Engineer: The target is an ArsR/SmtB family transcription factor from Novosphingobium.

Target sequence: MDKIKAIGMMSALAQPTRLDVFLTLSRIGPEGLSVGELAKLMETLPNSMSTHLAILARAGVVTPSRVGRVVTYAVDPDAAKSLAVFLLEGGREA

Starting minibinder: SDDDDDEERAETTAKAIVAILEFAIRLSGGEDAEEKRRRIREIVRDFLARLLSPSSEESELAPWREFLEELREVIL

Structure prediction before any mutation:
């Protein structure tokens, strides 16, 4: 994982509401949740939640999927694991 | 997007690091996953207590380096 992508993901995650979204979607797993479901759980306005999810998705933290007419979001497990490796290595490269 | 409080940015960053590491541990499914998660939460609690202390904490990189090293020792 390159440094620019890792910084982007951390920037998206280092905000209280977006961090809570990540934690919730981590527990939910690959099925994910819709904007409406997340907004209800977080007691956040749907428009604000949509903006948070767009930021997380653009950074590569979450992935939208379409199920019928509903868009759900789930953590991208490969991206999250790559970020974990990057953080543990302290960004060192050969 | 939502307003970010600069006072909480360092705290939220530390919690984000932990959340990512805990996620990776859970996906790995190792025998020690729950114990590692418990130890990580203790490390973050102690780090945040030091960071938020009004009279004794430095704002230099050394506390962050130590924090990451403690997390690395638990995970690796």
């Amino acid at each position: 994982m390159d440094k620019i992508k890792a910084i982007g993901m951390m920037s998206a995650l280092a905000q209280p509401t977006r961090l809570d979204v990540f934690l919730t979607l981590s527990r939910i797993g690959p099925e994910g949740l819709s904007v409406g479901e997340l907004a209800k759980l977080m007691e956040t306005l749907p428009n604000s939640m949509s903006t948070h999810l767009a930021i997380l998705a653009r950074a590569g933290v979450v992935t939208p999927s379409r199920v019928g007419r509903v868009v759900t979001y789930a953590v991208d497990p490969d991206a999250a694991k790559s970020l974990a490796v990057f953080l543990l290595e302290g960004g060192r490269e050969a | 997007s939502d307003d970010d409080d600069d006072e909480e940015r360092a705290e939220t960053t530390a919690k984000a690091i932990v959340a990512i590491l805990e996620f990776a541990i859970r996906l790995s499914g190792g025998e020690d996953a729950e114990e590692k998660r418990r130890r990580i939460r203790e490390i973050v609690r102690d780090f945040l207590a030091r960071l938020l202390s009004p009279s004794s904490e430095e704002s230099e990189l050394a506390p962050w380096r130590e924090f990451l090293e403690e997390l690395r020792e638990v995970i690796l």

Analyst: Every structure and every effect on binding here is a computer prediction, with no measurement behind it.

Engineer: What does D2->A/F23->M do? In the binder's first helix, D2 has no lasting contact, while F23 lies against the target's F22, S26, V75, P77 and A80.

Analyst: The pair is predicted to destabilize the complex severely, leaving no reliable binding pose. Flexible methionine probably fills that mostly nonpolar patch less well than a flat ring, though the substitutions aren't tested separately.

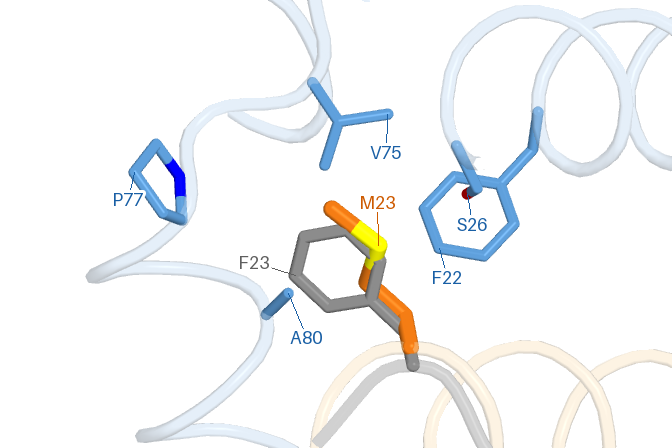
F23->M beside target F22, S26, V75, P77 and A80, with the old side chain gray, the new one orange and target residues blue. Each close-up shows one of several predicted models, with close polar atoms joined by dashes; the text goes by what most predictions agree on, which may be fewer bonds.

Engineer: And A16->V/I17->L, in the same helix? A16 touches the target's L13, and I17 its L87.

Analyst: They are predicted to destabilize the complex greatly, and the binder's placement becomes uncertain. Both positions stay hydrophobic, so shape is the likely issue: valine may crowd L13, or leucine may branch in an awkward place.

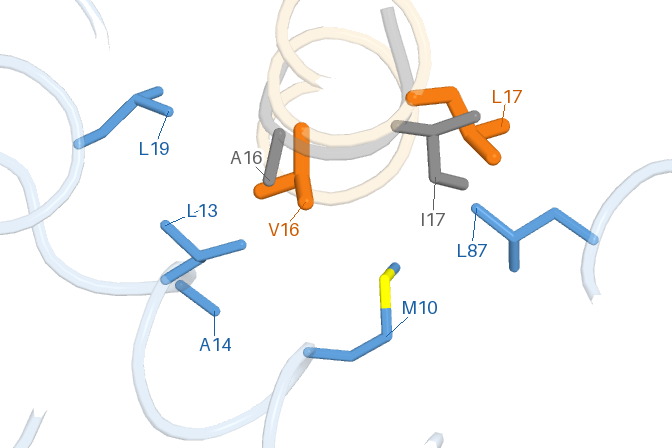
A16->V/I17->L with target M10, L13, A14, L19 and L87.

Engineer: What about E8->D/A19->V? Binder E8 grazes the target's P16, and binder A19 sits against its F22 and L23.

Analyst: A large destabilization is predicted, with no dependable pose. I suspect valine is too bulky for the alanine's space, although aspartate, a poorer helix former than glutamate, could contribute.

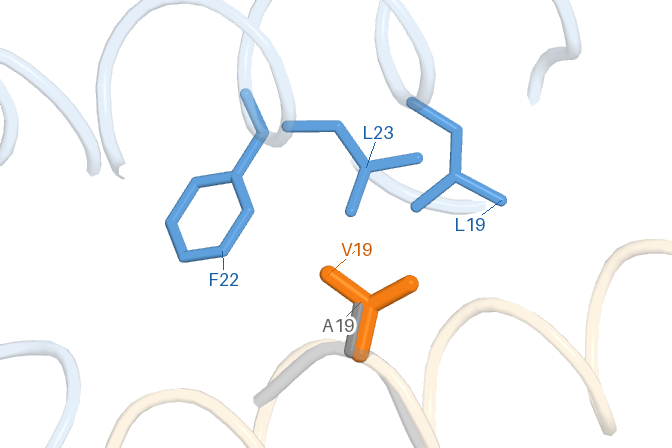
A19->V with target L19, F22 and L23.

Engineer: E60->R reverses a charge in a binder loop that makes no regular contact with the target.

Analyst: Predicted stability is essentially unchanged. The arginine also stays clear of the target, which probably explains why its charge matters little.

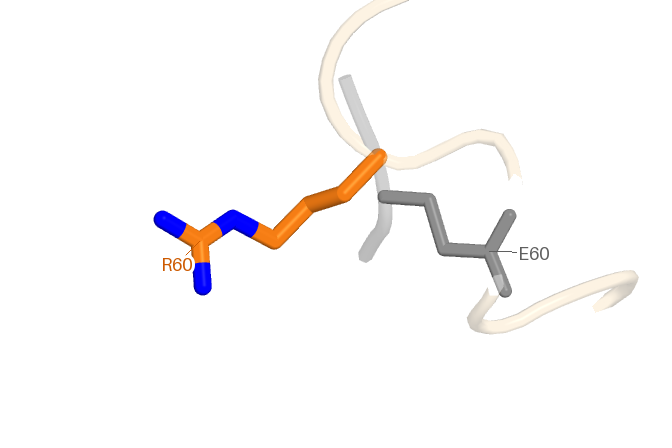
E60->R, with no target residue near enough to show.

Engineer: How does T12->I fare? This first-helix threonine rests on the target's A14, Q15 and P16.

Analyst: It is predicted to leave the complex about as stable as before. Isoleucine keeps those neighbors and reaches the target's L19, but that hydrophobic contact brings no clear gain, so the parent sequence stays.

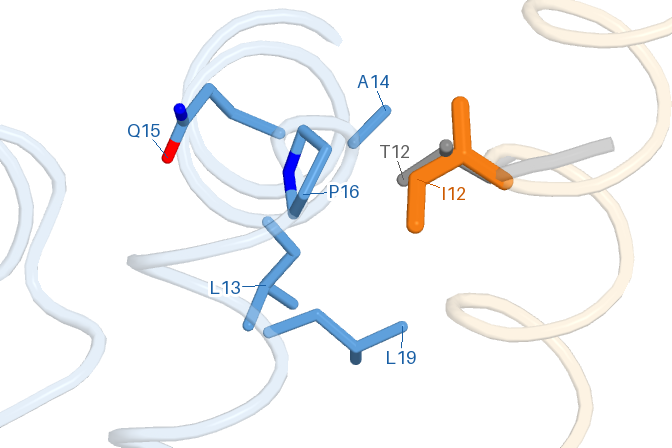
T12->I with target L13, A14, Q15, P16 and L19.

Engineer: Take T13->R/L27->M/R72->N. T13 brushes the target's M10 and A14, and L27 meets its P77 and K81. R72, in the binder's third helix, leans on target L88 and hydrogen-bonds to its backbone.

Analyst: This variant is predicted to destabilize the complex. R13 remains peripheral, and neither M27 nor N72 holds on to the target. Those losses plausibly outweigh a new contact between binder I17 and target M10.

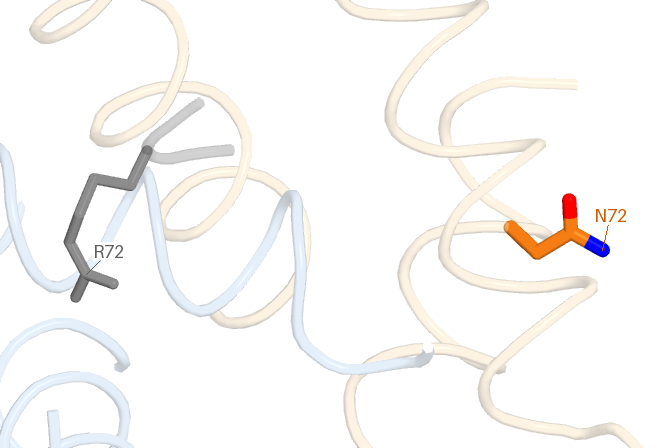
R72->N, with the old binder laid onto the new pose and no target residue near enough to show.

Engineer: And R26->Q? The binder's R26, on the first helix, hydrogen-bonds to the backbone of the target's S26.

Analyst: The prediction hardly moves. Glutamine makes the same backbone bond, suggesting that a hydrogen-bond donor serves here with or without a charge. The parent sequence keeps arginine.

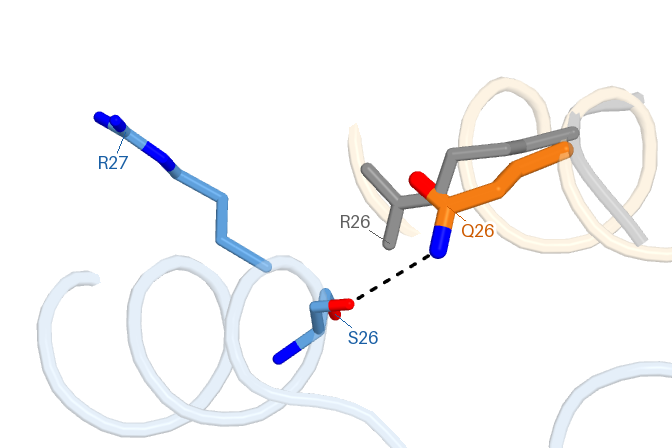
R26->Q with target S26 and R27.

Engineer: What happens with D3->R/L21->R/I75->V? D3 is off the interface, L21 touches the target's A84 and L88, and third-helix I75 also meets L88.

Analyst: Together they are predicted to destabilize the complex sharply, and no trustworthy pose emerges. Arginine at 21 would put a charge against nonpolar residues, and valine at 75 would cover less of L88. Either could be responsible.

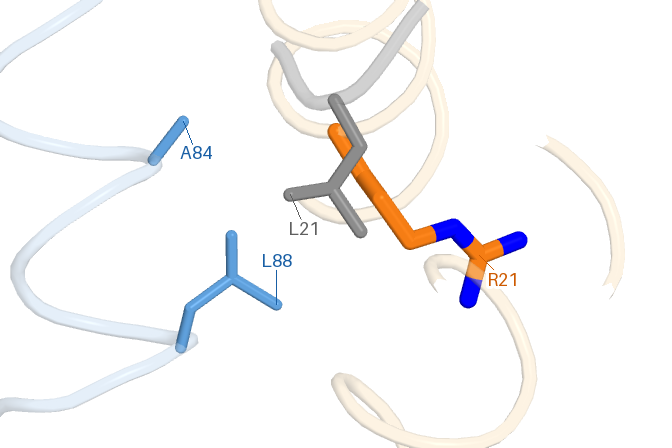
L21->R with target A84 and L88.

Engineer: V18->A shortens a first-helix residue that has no persistent contact with the target.

Analyst: That is predicted to stabilize the complex, and the variant becomes the parent sequence. The contacts don't explain it: A18 makes none, and binder A19 even loses target L23. Alanine favors helices more than valine does, so it may steady the binding helix.

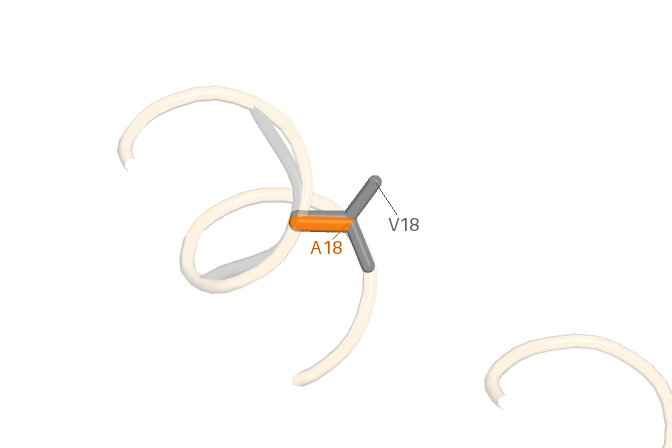
V18->A, with no target residue near enough to show.

Engineer: What about its neighbor, I17->A? The isoleucine now lies against the target's M10 and L87.

Analyst: Here the prediction is a destabilized complex. Alanine only skims both residues, so this position seems to need isoleucine's reach to bury their hydrophobic surface.

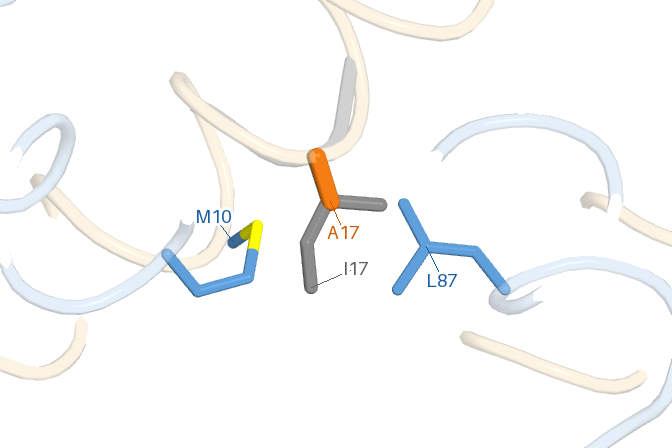
I17->A with target M10 and L87.

Engineer: Consider D46->R/A49->E/S53->G, in the binder's second helix and the loop after it. None of these residues engages the target.

Analyst: No real change in stability is predicted, and they aren't kept. The new residues also stay off the interface, and a contact gained between binder E8 and target P16 apparently adds little.

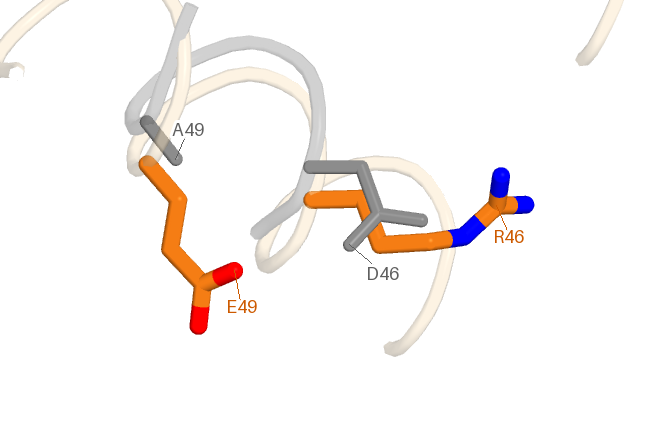
D46->R/A49->E, with no target residue near enough to show.

Engineer: How about F23->Y/A24->V/E70->R? F23 covers the target's F22, S26, V75, P77 and A80. A24 just reaches target A84, and third-helix E70 has no target partner.

Analyst: The combination is predicted to stabilize the complex, and all three enter the parent sequence. Tyrosine keeps the ring's contacts, V24 meets target A80 and K81, and binder A19 regains target L23. R70 stays off the interface. Fuller packing along the first helix is a plausible reason, but no single substitution can take the credit.

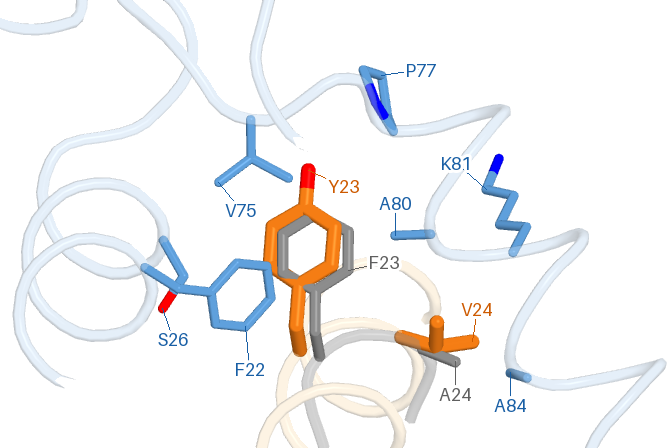
F23->Y/A24->V with target F22, S26, V75, P77, A80, K81 and A84.

Engineer: And A19->F/I20->R? Binder A19 touches the target's F22 and L23, and I20 nestles among its L13, F22, A80, L83 and A84.

Analyst: The complex is predicted to be heavily destabilized, with no credible pose. Arginine would bury a charge in a hydrophobic hollow, and phenylalanine probably overfills the alanine's space.

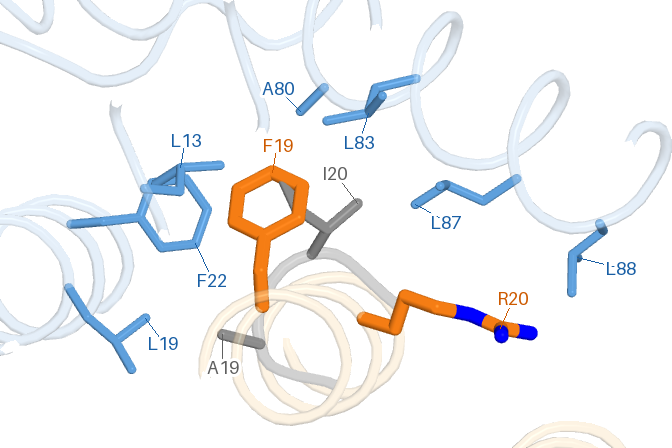
A19->F/I20->R laid onto the earlier design's pose, with nearby target residues including L13, L19, F22, A80 and L83.

Engineer: What does A19->K/Y23->K give? Both binder residues touch the target's F22, with A19 also on L23, and Y23 on S26, V75, P77 and A80.

Analyst: Predicted stability falls steeply, and the binder has no well-defined placement. The lysines would bring charge to a largely nonpolar surface while removing the aromatic ring, which likely spoils the fit.

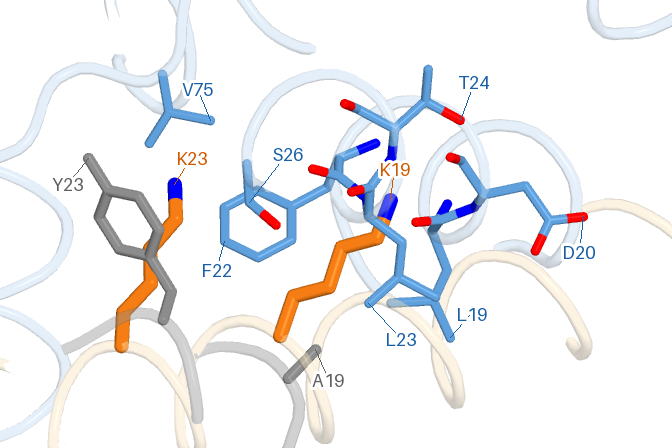
A19->K/Y23->K laid onto the earlier design's pose, with nearby target residues including L19, F22, L23, S26 and V75.

Engineer: Take T12->I/L71->A. T12 sits on the target's A14, Q15 and P16, while L71, in the third helix, grazes its L88.

Analyst: This pair is predicted to stabilize the complex and is carried into the parent sequence. I12 again adds target L19, and A71 still only grazes L88. Since T12->I alone was neutral earlier, the gain may come from L71->A, from the pairing, or from isoleucine suiting the updated binder.

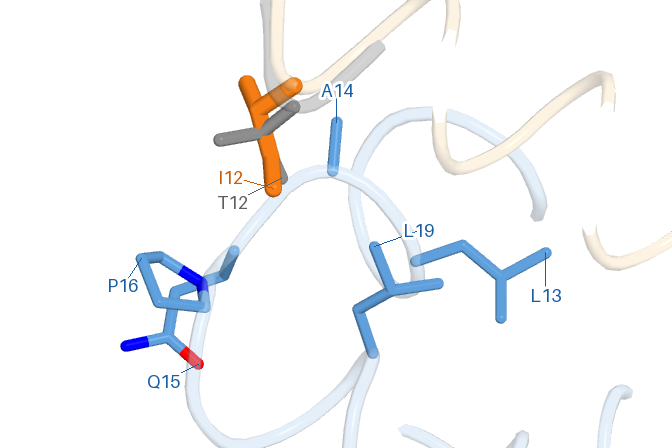
T12->I with target L13, A14, Q15, P16 and L19.

Engineer: What about I17->A/I20->V? I17 touches the target's M10 and L87, and I20 its L13, F22, A80, L83 and A84.

Analyst: They are predicted to destabilize the complex. A17 keeps only a faint touch on its partners, and V20 loses L13 and A80. The hydrophobic surface looks underfilled, but I17->A was unfavorable alone, so valine's share is unclear.

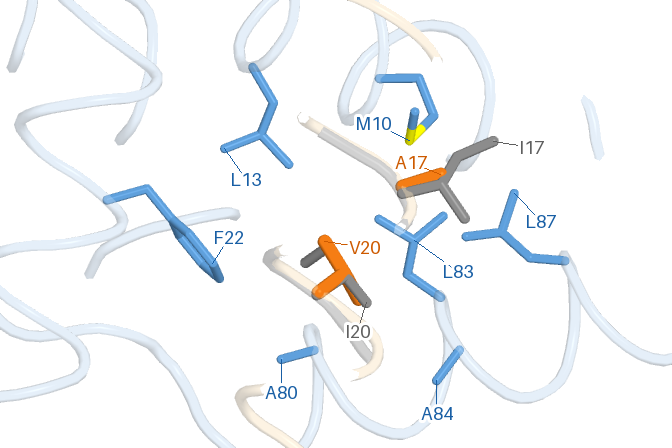
I17->A/I20->V with target M10, L13, F22, A80, L83, A84 and L87.

Engineer: And I17->A/I20->V/R41->S? It changes the same interface isoleucines, plus a second-helix arginine with no stable target contact.

Analyst: Against the parent sequence, this is predicted to destabilize the complex greatly, more than the pair alone. A17 and V20 lose the same contacts, S41 makes none, and binder L68 now meets target L87. Contacts don't account for the extra cost; perhaps serine weakens the binder's helix.

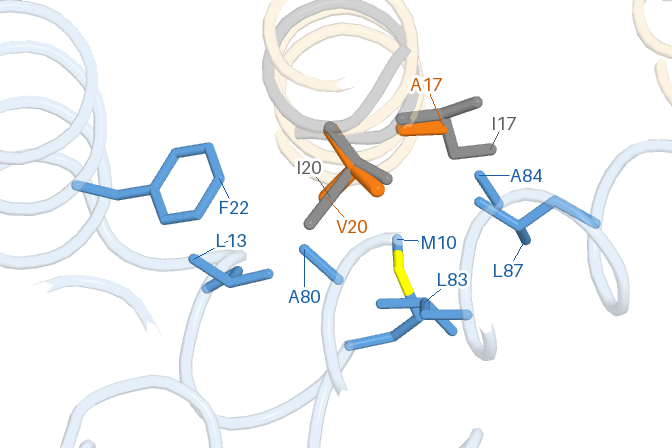
I17->A/I20->V, in the variant carrying R41->S, with target M10, L13, F22, A80, L83, A84 and L87.

Engineer: How does I17->A/I20->V/W64->F compare? Unlike the isoleucines, W64 in the third helix stays away from the target.

Analyst: It too brings a large predicted destabilization, beyond that of the pair. Positions 17 and 20 show the same losses, binder V24 picks up target A80, and F64 remains off the interface. The tryptophan may support the binder's fold, though the contacts can't establish that.

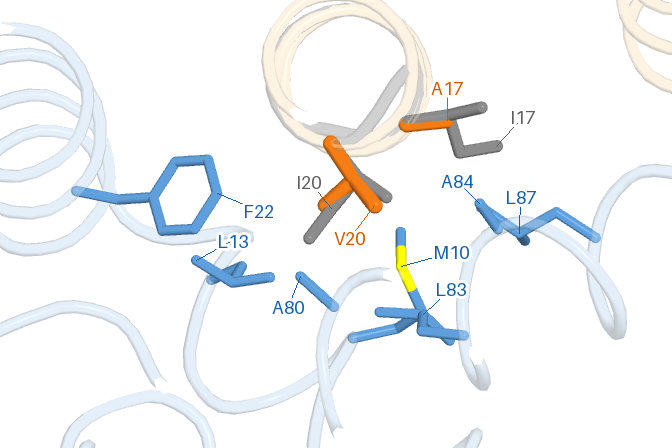
I17->A/I20->V, in the variant carrying W64->F, with target M10, L13, F22, A80, L83, A84 and L87.

Engineer: What about A19->V/V24->T/R72->K? A19 touches the target's F22 and L23, and V24 its K81. R72 rests on L88 and bonds to its backbone, close to the like charge of target R92.

Analyst: These are predicted to destabilize the complex profoundly, with no convincing pose. Every variant enlarging binder A19 behaves this way, which suggests crowding, but each has other substitutions too. Here threonine's polarity or lysine's different hydrogen-bonding geometry could also matter.

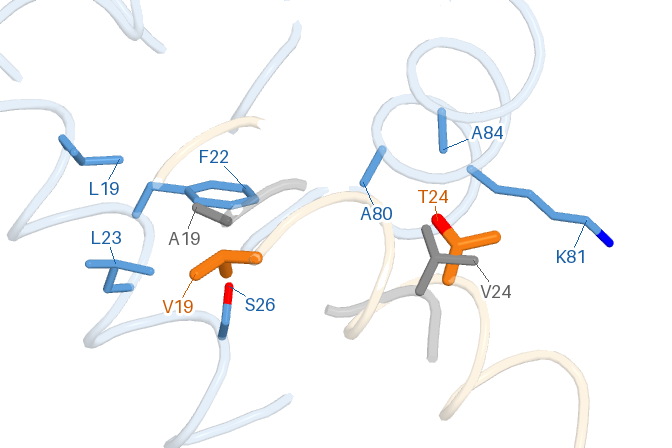
A19->V/V24->T with target L19, F22, L23, S26, A80, K81 and A84.

Engineer: Which design comes out best, and what does this target want?

Analyst: The best carries T12->I/V18->A/F23->Y/A24->V/E70->R/L71->A. It is predicted to form a much more stable complex than the starting binder, with a confidently modelled interface.

Final sequence: SDDDDDEERAEITAKAIAAILEYVIRLSGGEDAEEKRRRIREIVRDFLARLLSPSSEESELAPWREFLERAREVIL

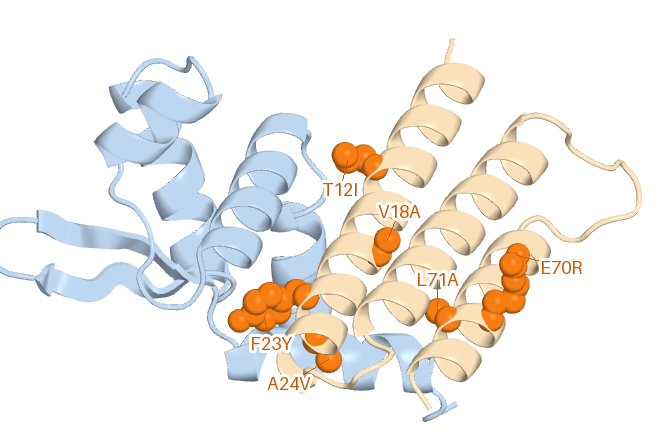
The final complex, with the target pale blue, the binder pale orange and side chains that differ from the start as orange spheres.

Analyst: The predictions favor a closely fitted hydrophobic face on the binder's first helix. That means isoleucine at 17 against target M10 and L87, isoleucine at 20 among target L13, F22, A80, L83 and A84, and an aromatic ring at 23 over target F22, V75 and P77. Small alanines appear to suit 16 and 19, while nonpolar I12, L21, V24 and L27 extend the face. Arginine or glutamine at 26 supplies the backbone bond to target S26.

On the binder's third helix, R72 and I75 hold target L88, and E69 forms a modelled salt bridge with target R92, whose value is untested. Away from the interface, the predictions favor alanine at 18 and keeping R41 and W64, at least when 17 and 20 are shortened. They argue against trimming I17 and, less certainly because those substitutions come in groups, against enlarging binder A16 or A19, losing the ring at 23, or putting charge on the hydrophobic face.